Editing a nanobody against an XRE family transcriptional regulator

The target, from Pseudomonadaceae and possibly one domain of the regulator: MGQVLKPAIGEAIRIFRSARKHSQEGLGPSQSYISTLEKGRTRNATLIKIDQIGETLDVHPLSILAAAYRLANPEVSLRELFERIERELSEVDI

The starting nanobody: QVKLEESGGGSVQAGGSLRLSCAASGHIDSIHSGGWFRQVPGKEREGVARIFGAGGILWYADSVRDRFTISQDNAKNTVYLQMNSLKLEDTAIYYCTLVVTSPSYVFSLETVWGQGTQVTVSS

In silico complex, binder last:
């Protein structure tokens, strides 16, 4: 499961960048780093870098992650994923 | 609405080859993820091969690495699985899946599954 998440994150970034009609430049991280992420070659998509990308694209970083998980795990719908998240948050009173 | 048509399944002797096809119909803007999963009755469905983006990034389960090849023809909106050196343990129902966007205005990332095609490998 985690093995496919790396290319899925890259494609999720590309989807949102395309939807915003934004180039790879100026996303926060370097253009070289963004190109590598979108090609699925890095193992180091840190949360801070995903947050920087989201800020620039005016997309919540959780939206990028949700798209990535949907691409990686086609057997789980977006609704099922969010229902699980709500349940788990409620278990810790948040 | 996007639909998938699977073909290429059937029976083959061990060591043989089959090529599965998964053709998408309907209005598709882009294929963002494609893949093949398989299921043996009584067991969980498992991923076999995955392809991401415009066909540049591939993943294979260890059990099929170097024997199976996934590919994509974007002009035909079709994903293929070439299965070589087939073994008895490759016997399963094979399902294709795509995650696509359509050209309709509403942002619509759509996950579509095939109905499955039987692959049977005999000695």
């Amino acid at each position: 499961m985690g093995q496919v998440l790396k290319p899925a994150i890259g494609e999720a970034i590309r989807i949102f960048r395309s939807a915003r009609k934004h180039s790879q430049e100026g996303l926060g991280p370097s253009q070289s780093y963004i190109s590598t992420l979108e090609k699925g070659r890095t193992r180091n998509a840190t949360l801070i870098k995903i947050d920087q990308i989201g800020e620039t694209l005016d997309v919540h970083p959780l939206s990028i992650l949700a798209a990535a998980y949907r691409l990686a795990n086609p057997e789980v719908s977006l609704r099922e994923l969010f229902e699980r998240i709500e349940r788990e948050l409620s278990e810790v009173d948040i | 609405q996007v639909k998938l048509e699977e073909s290429g399944g059937g029976s083959v002797q061990a060591g043989g080859s089959l090529r599965l096809s998964c053709a998408a119909s309907g209005h598709i803007d882009s294929i963002h993820s494609g893949g093949w999963f398989r299921q043996v009755p009584g067991k969980e469905r498992e991923g076999v091969a995955r392809i991401f983006g415009a066909g540049g990034i591939l993943w294979y389960a260890d059990s099929v690495r170097d024997r199976f090849t996934i590919s994509q023809d974007n002009a035909k909106n079709t994903v293929y699985l070439q299965m070589n050196s087939l073994k008895l343990e490759d016997t399963a129902i094979y399902y294709c899946t795509l995650v696509v966007t359509s050209p309709s205005y509403v942002f619509s990332l759509e996950t579509v599954w095939g109905q499955g095609t039987q692959v049977t490998v005999s000695s």

The site is mostly helical, spanning target Gln3 to Ile15, Glu38 to Gly40, and Arg70 to Glu75. All structures and binding outcomes here are computed, and no experiment backs them. Residues are numbered sequentially along each chain, without an antibody numbering scheme. Edits are always in the binder, and each mutant is compared with the parent sequence, the best design so far.

Q: Binder Gly53 in CDR2 grazes target Glu11 and Arg14, and Thr111 in CDR3 rests on target Pro74. Does G53K/T111E strengthen predicted binding?

A: No, it weakens greatly, and no reliable complex emerges. Lysine may crowd the helix, or glutamate may suit the nonpolar proline poorly; the effects cannot be separated.

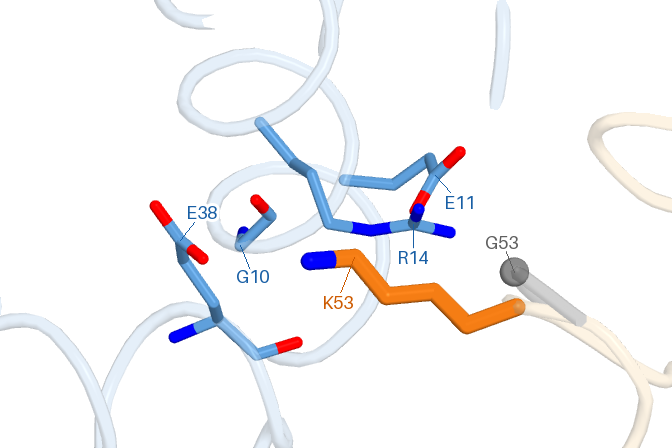
G53K laid onto the parent pose near target Glu11 and Arg14, with the old side chain gray, the new one orange and target residues blue. Throughout, dashed lines are the polar contacts of just the one model drawn; some don't hold up in repeat predictions, and the text doesn't count them.

Q: Binder Ala54 in CDR2 has no stable contact. What would you anticipate from A54P?

A: A predicted improvement. Pro54 lies against target Arg14, although binder Ser33 loses its hydrogen bond to the target Leu71 backbone. The ring probably adds contact surface and stiffens the loop. A54P is carried forward.

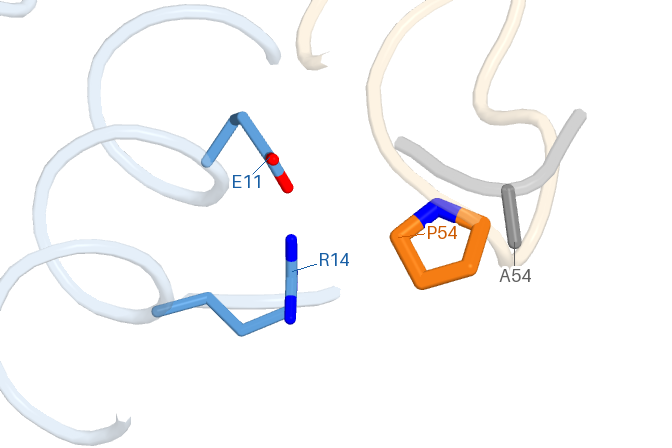
A54P beside target Glu11 and Arg14.

Q: Binder Arg50 in CDR2 hydrogen-bonds to the backbone of target Leu71 and Ala72 and leans on Pro74. Does R50K compromise predicted recognition?

A: Yes, severely. Lys50 keeps only the Ala72 bond. Positive charge is evidently insufficient: arginine's broad guanidinium group can probably bridge two backbone carbonyls as lysine's amine cannot.

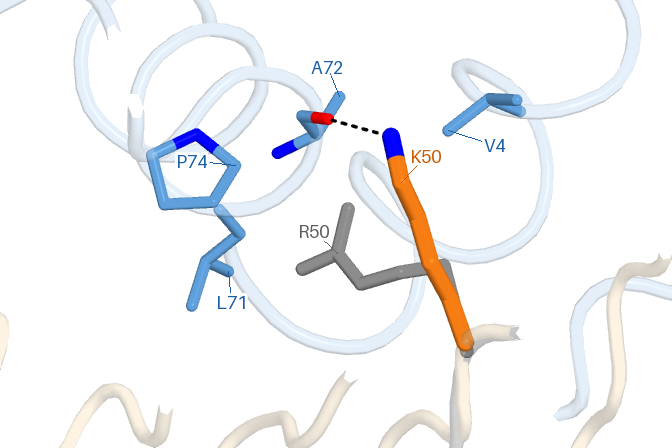
R50K with target Val4, Leu71, Ala72 and Pro74.

Q: Binder His32 in CDR1 hydrogen-bonds to target Glu11 and touches Ile15, while Val99 in CDR3 meets target Leu71. Is H32V/R50M/V99I, which also replaces Arg50, predicted to be the better binder?

A: No, far worse, with no dependable pose. Valine and methionine cannot supply the old side-chain hydrogen bonds, a likely cause, though no edit is isolated.

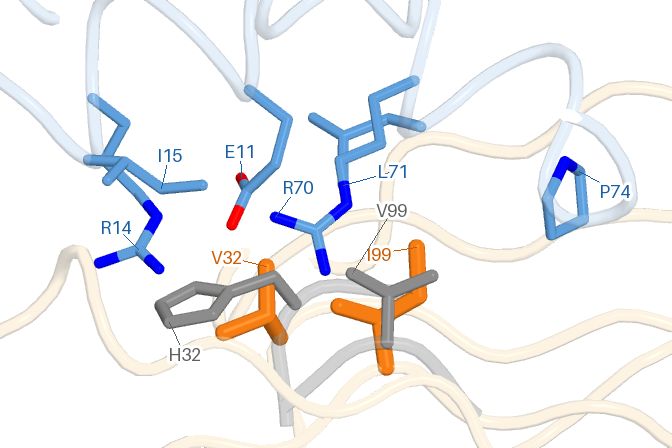
H32V and V99I near target Glu11, Ile15, Leu71 and Pro74.

Q: In binder CDR2, Gly55 has no lasting contact and Ile57 touches target Pro7 and Lys39; Val99 still meets target Leu71. Does G55D/I57V/V99I bring stronger predicted binding?

A: Yes. Ile99 reaches both target Leu71 and Pro74, Val57 retains only Pro7, and Asp55 brushes Lys39. Fuller nonpolar packing at 99 may help, but the credit is shared, and all three edits stay.

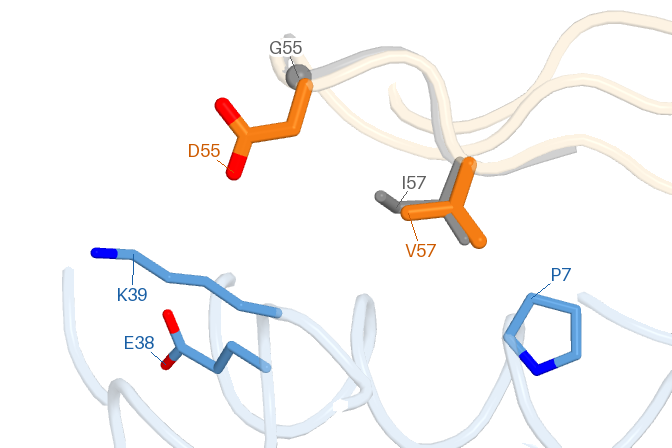
I57V and G55D near target Pro7, Glu38 and Lys39.

Q: Binder Asp29 in CDR1 makes no consistent contact. What would you expect of D29Y?

A: Essentially no predicted change. Tyr29 finds no partner either, presumably lying outside the interface. The parent sequence stands.

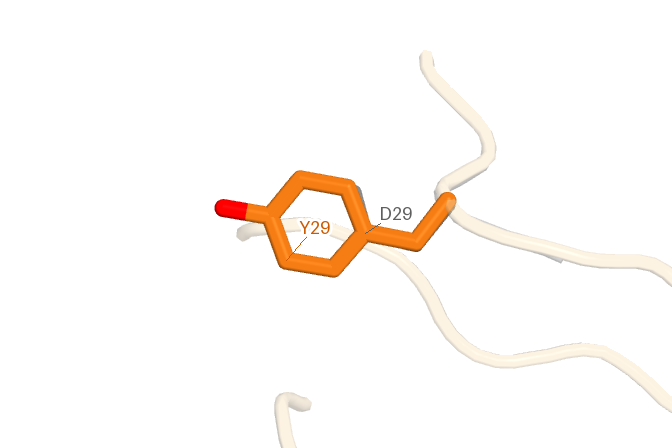
D29Y, with no target residue near enough to draw.

Q: Binder Gly53 only skims target Glu11 and Arg14. Does G53S compromise predicted recognition?

A: Yes, greatly. Ser53 skims the same residues, so contacts do not explain the drop. As G53K/T111E also fares badly, the loop may need glycine's small size or unusual backbone angles.

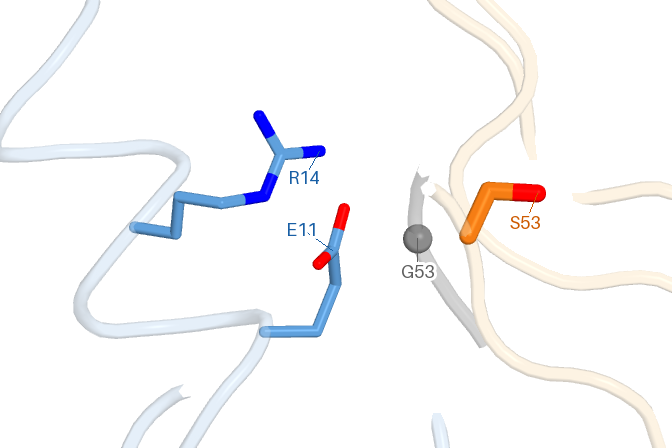
G53S beside target Glu11 and Arg14.

Q: Binder Glu110 in CDR3 makes glancing contact with target Arg70. Is E110D predicted to bind better?

A: No, comparably. Asp110 keeps the charge and the marginal contact, so length seems unimportant. The edit is dropped.

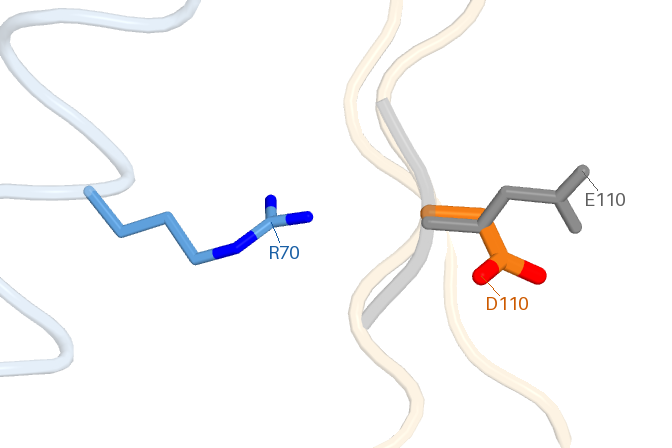
E110D beside target Arg70.

Q: Binder Val57 touches target Pro7, and Val100 in CDR3 has no regular partner. Does V57L/V100Y strengthen predicted binding?

A: Yes. Leu57 spans target Pro7 and Lys39, while Tyr100 makes no stable contact. Elsewhere, binder Leu109 gains packing against target Leu71, and Thr111 a hydrogen bond to the target Pro74 backbone. Leucine's reach or a resettled CDR3 could be responsible. Both edits join the parent sequence.

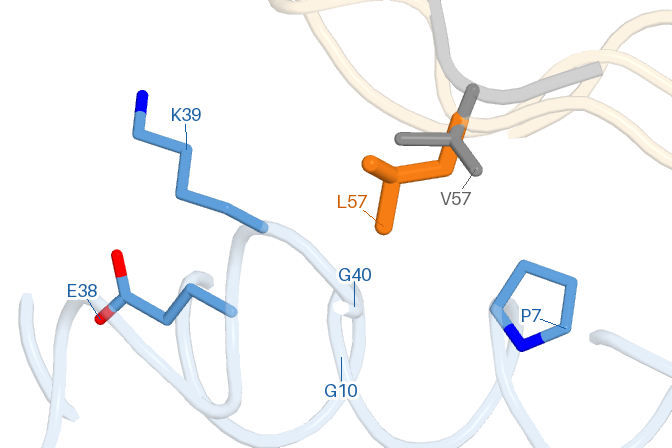
V57L near target Pro7, Glu38 and Lys39.

Q: Binder Leu57 covers target Pro7 and Lys39, while Ser102 and Val106 in CDR3 lack firm contacts. What might L57G/S102P/V106F do?

A: Predicted binding is essentially unchanged. Gly57 hardly reaches its partners, and Pro102 and Phe106 gain none. Packing at 57 may be dispensable, unless the other edits compensate. None is kept.

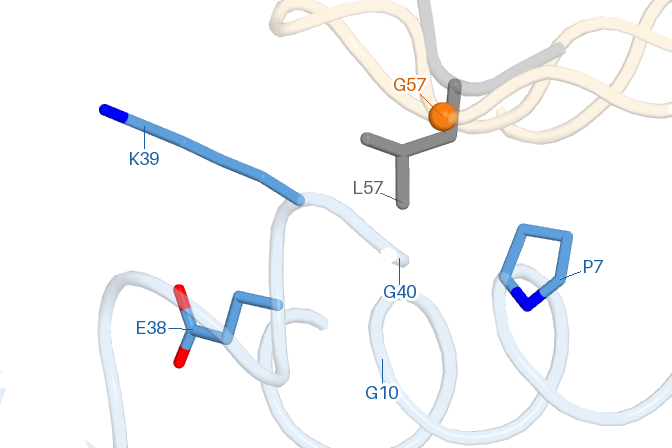
L57G near target Pro7 and Lys39.

Q: Binder Ile99 sits against target Leu71 and Pro74. Does I99L compromise predicted recognition?

A: No, recognition is about the same. Leu99 holds both contacts and adds target Arg70 without evident benefit. Either aliphatic shape seems to fit, and Ile99 remains.

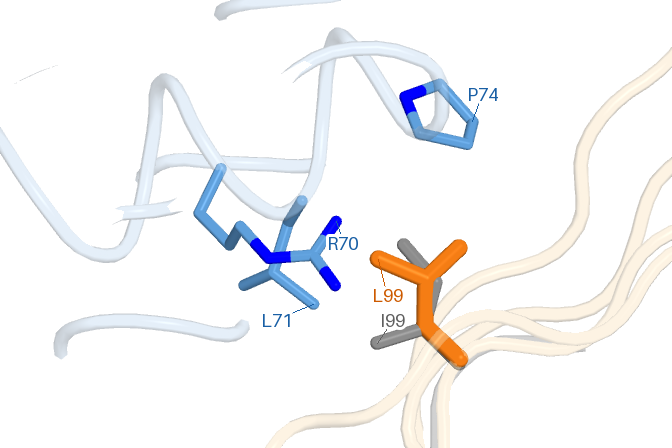
I99L with target Arg70, Leu71 and Pro74.

Q: Binder Asp55 now has no steady partner; Thr111 hydrogen-bonds to target Arg70 and the Pro74 backbone and presses on Pro74. Is D55W/T111F predicted to bind better?

A: No, worse. Trp55 meets target Arg14, Glu38 and Lys39, and Phe111 touches Arg70 and Pro74 without either hydrogen bond. Binder Phe107 and Leu109 gain target Ala19 and Ile15, respectively. However, Ile99 loses target Pro74, and Leu109 loses target Leu71 and its backbone bond to Arg70. The new packing probably cannot repay a displaced CDR3.

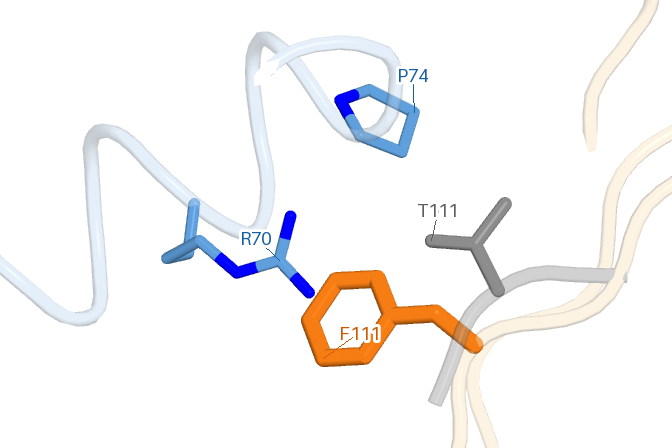
T111F beside target Arg70 and Pro74.

Q: Binder Phe52 in CDR2 nestles among target Val4, Pro7, Ala8 and Leu71. Leu109 in CDR3 touches target Arg70 and Leu71, its backbone bonding to Arg70, and Asp55 is free. Does F52K/D55Y/L109W strengthen predicted binding?

A: No, it falls sharply, and the model cannot place the binder confidently. A charge in that nonpolar patch is a plausible cause, as is excess bulk at 109.

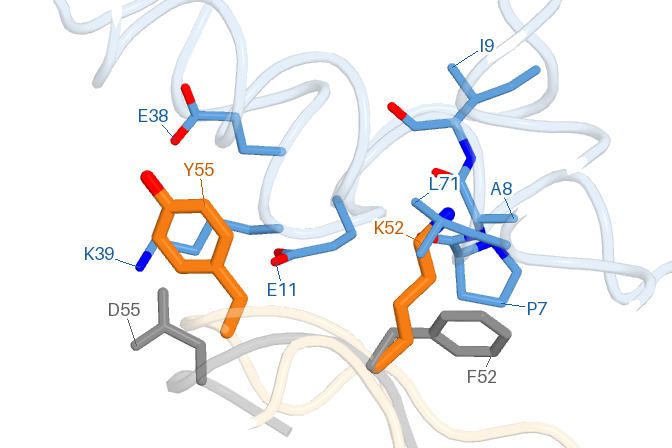
F52K and D55Y laid onto the parent pose near target Pro7, Ala8, Lys39 and Leu71.

Q: Binder Leu57 still lies on target Pro7 and Lys39. What would you anticipate from L57W?

A: A predicted decline. Trp57 keeps both and adds target Arg41, but binder Thr111 loses its bond to the target Pro74 backbone. The large ring may nudge the whole binder out of position.

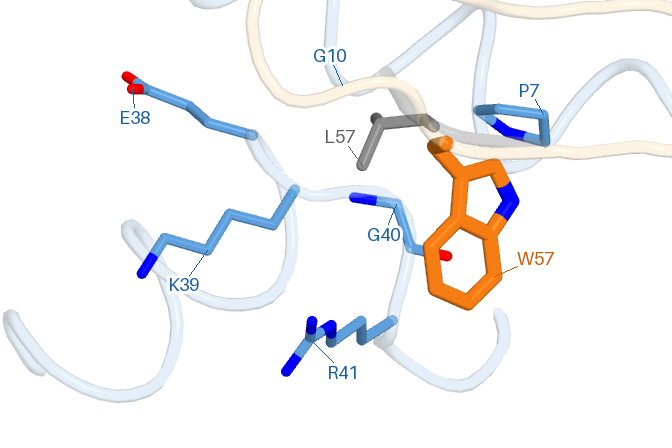
L57W near target Pro7, Lys39 and Arg41.

Q: Binder Phe52, Ile99 and Leu109 all pack around target Leu71. Does F52H/I99K/L109R compromise predicted recognition?

A: Yes, badly, leaving no credible pose. Polar and charged groups probably suit this hydrophobic center poorly, though their individual effects are unknown.

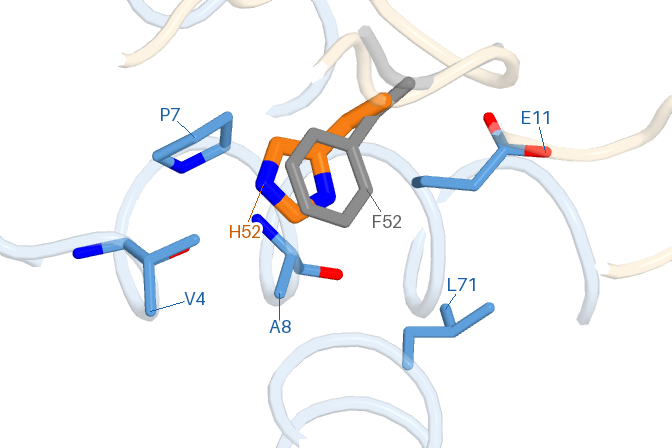
F52H laid onto the parent pose near target Val4, Pro7, Ala8 and Leu71.

Q: Binder Arg50 bonds to the target Leu71 and Ala72 backbone and touches Val4 and Pro74. Trp59 in CDR2 covers target Gln3 and Val4, while Asp55 is unengaged. Is R50I/D55W/W59Q predicted to bind better?

A: No, far worse, without a trustworthy pose. Given R50K, losing arginine could suffice, and removing the aromatic surface at 59 may contribute.

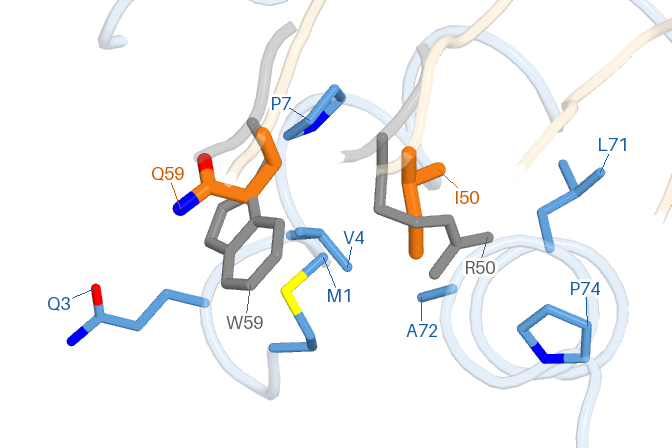
R50I and W59Q near target Gln3, Val4, Leu71, Ala72 and Pro74.

Q: Binder Pro54 rests on target Arg14, Asp55 has no fixed partner, and Thr111 bonds to target Arg70 and Pro74 while packing against the latter. Does P54V/D55T/T111S strengthen predicted binding?

A: No, it weakens. Val54 and Thr55 make no lasting contact, and Ser111 keeps both hydrogen bonds but loses the packing. Binder Leu109 picks up target Ala67. Losing proline's ring, threonine's methyl group or both may explain the decline.

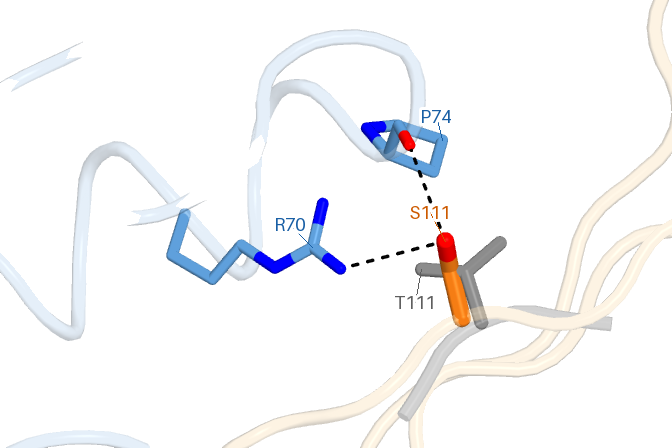
T111S beside target Arg70 and Pro74.

The best design carries A54P/G55D/I57L/V99I/V100Y. It is predicted to bind far better than the start, with moderate confidence in the interface: QVKLEESGGGSVQAGGSLRLSCAASGHIDSIHSGGWFRQVPGKEREGVARIFGPDGLLWYADSVRDRFTISQDNAKNTVYLQMNSLKLEDTAIYYCTLIYTSPSYVFSLETVWGQGTQVTVSS

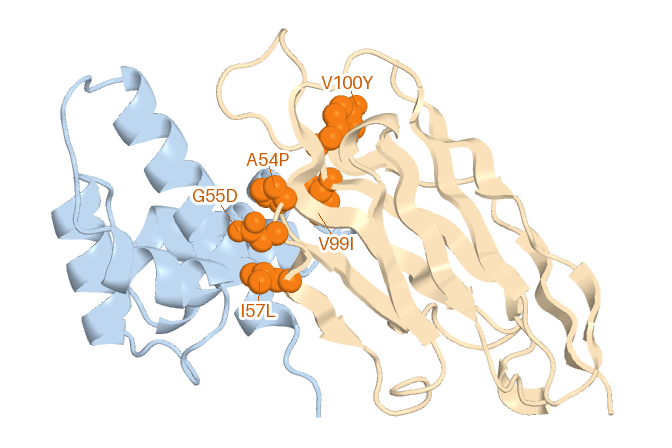
The final complex, with the target pale blue, the binder pale orange and side chains differing from the start as orange spheres.

The predictions favor a nonpolar core around target Leu71 and Pro74, secured by hydrogen bonds. The clearest preferences in the binder, each tested alone, are arginine at 50 to grip the target backbone, glycine at 53, and proline at 54 against target Arg14.

Less directly, they favor aromatic Phe52 and Trp59 over the target's first helix, isoleucine or leucine at 99, leucine at 109, and hydrogen-bonding His32 and Thr111. Binder framework residues Phe37 and Trp113 also cover target Pro74 but are untested. Binder positions 29 and 110 tolerate the edits tried. The predictions argue against charges at 52, 99 and 109, tryptophan at 57, and bulk that gains contacts at the cost of hydrogen bonds.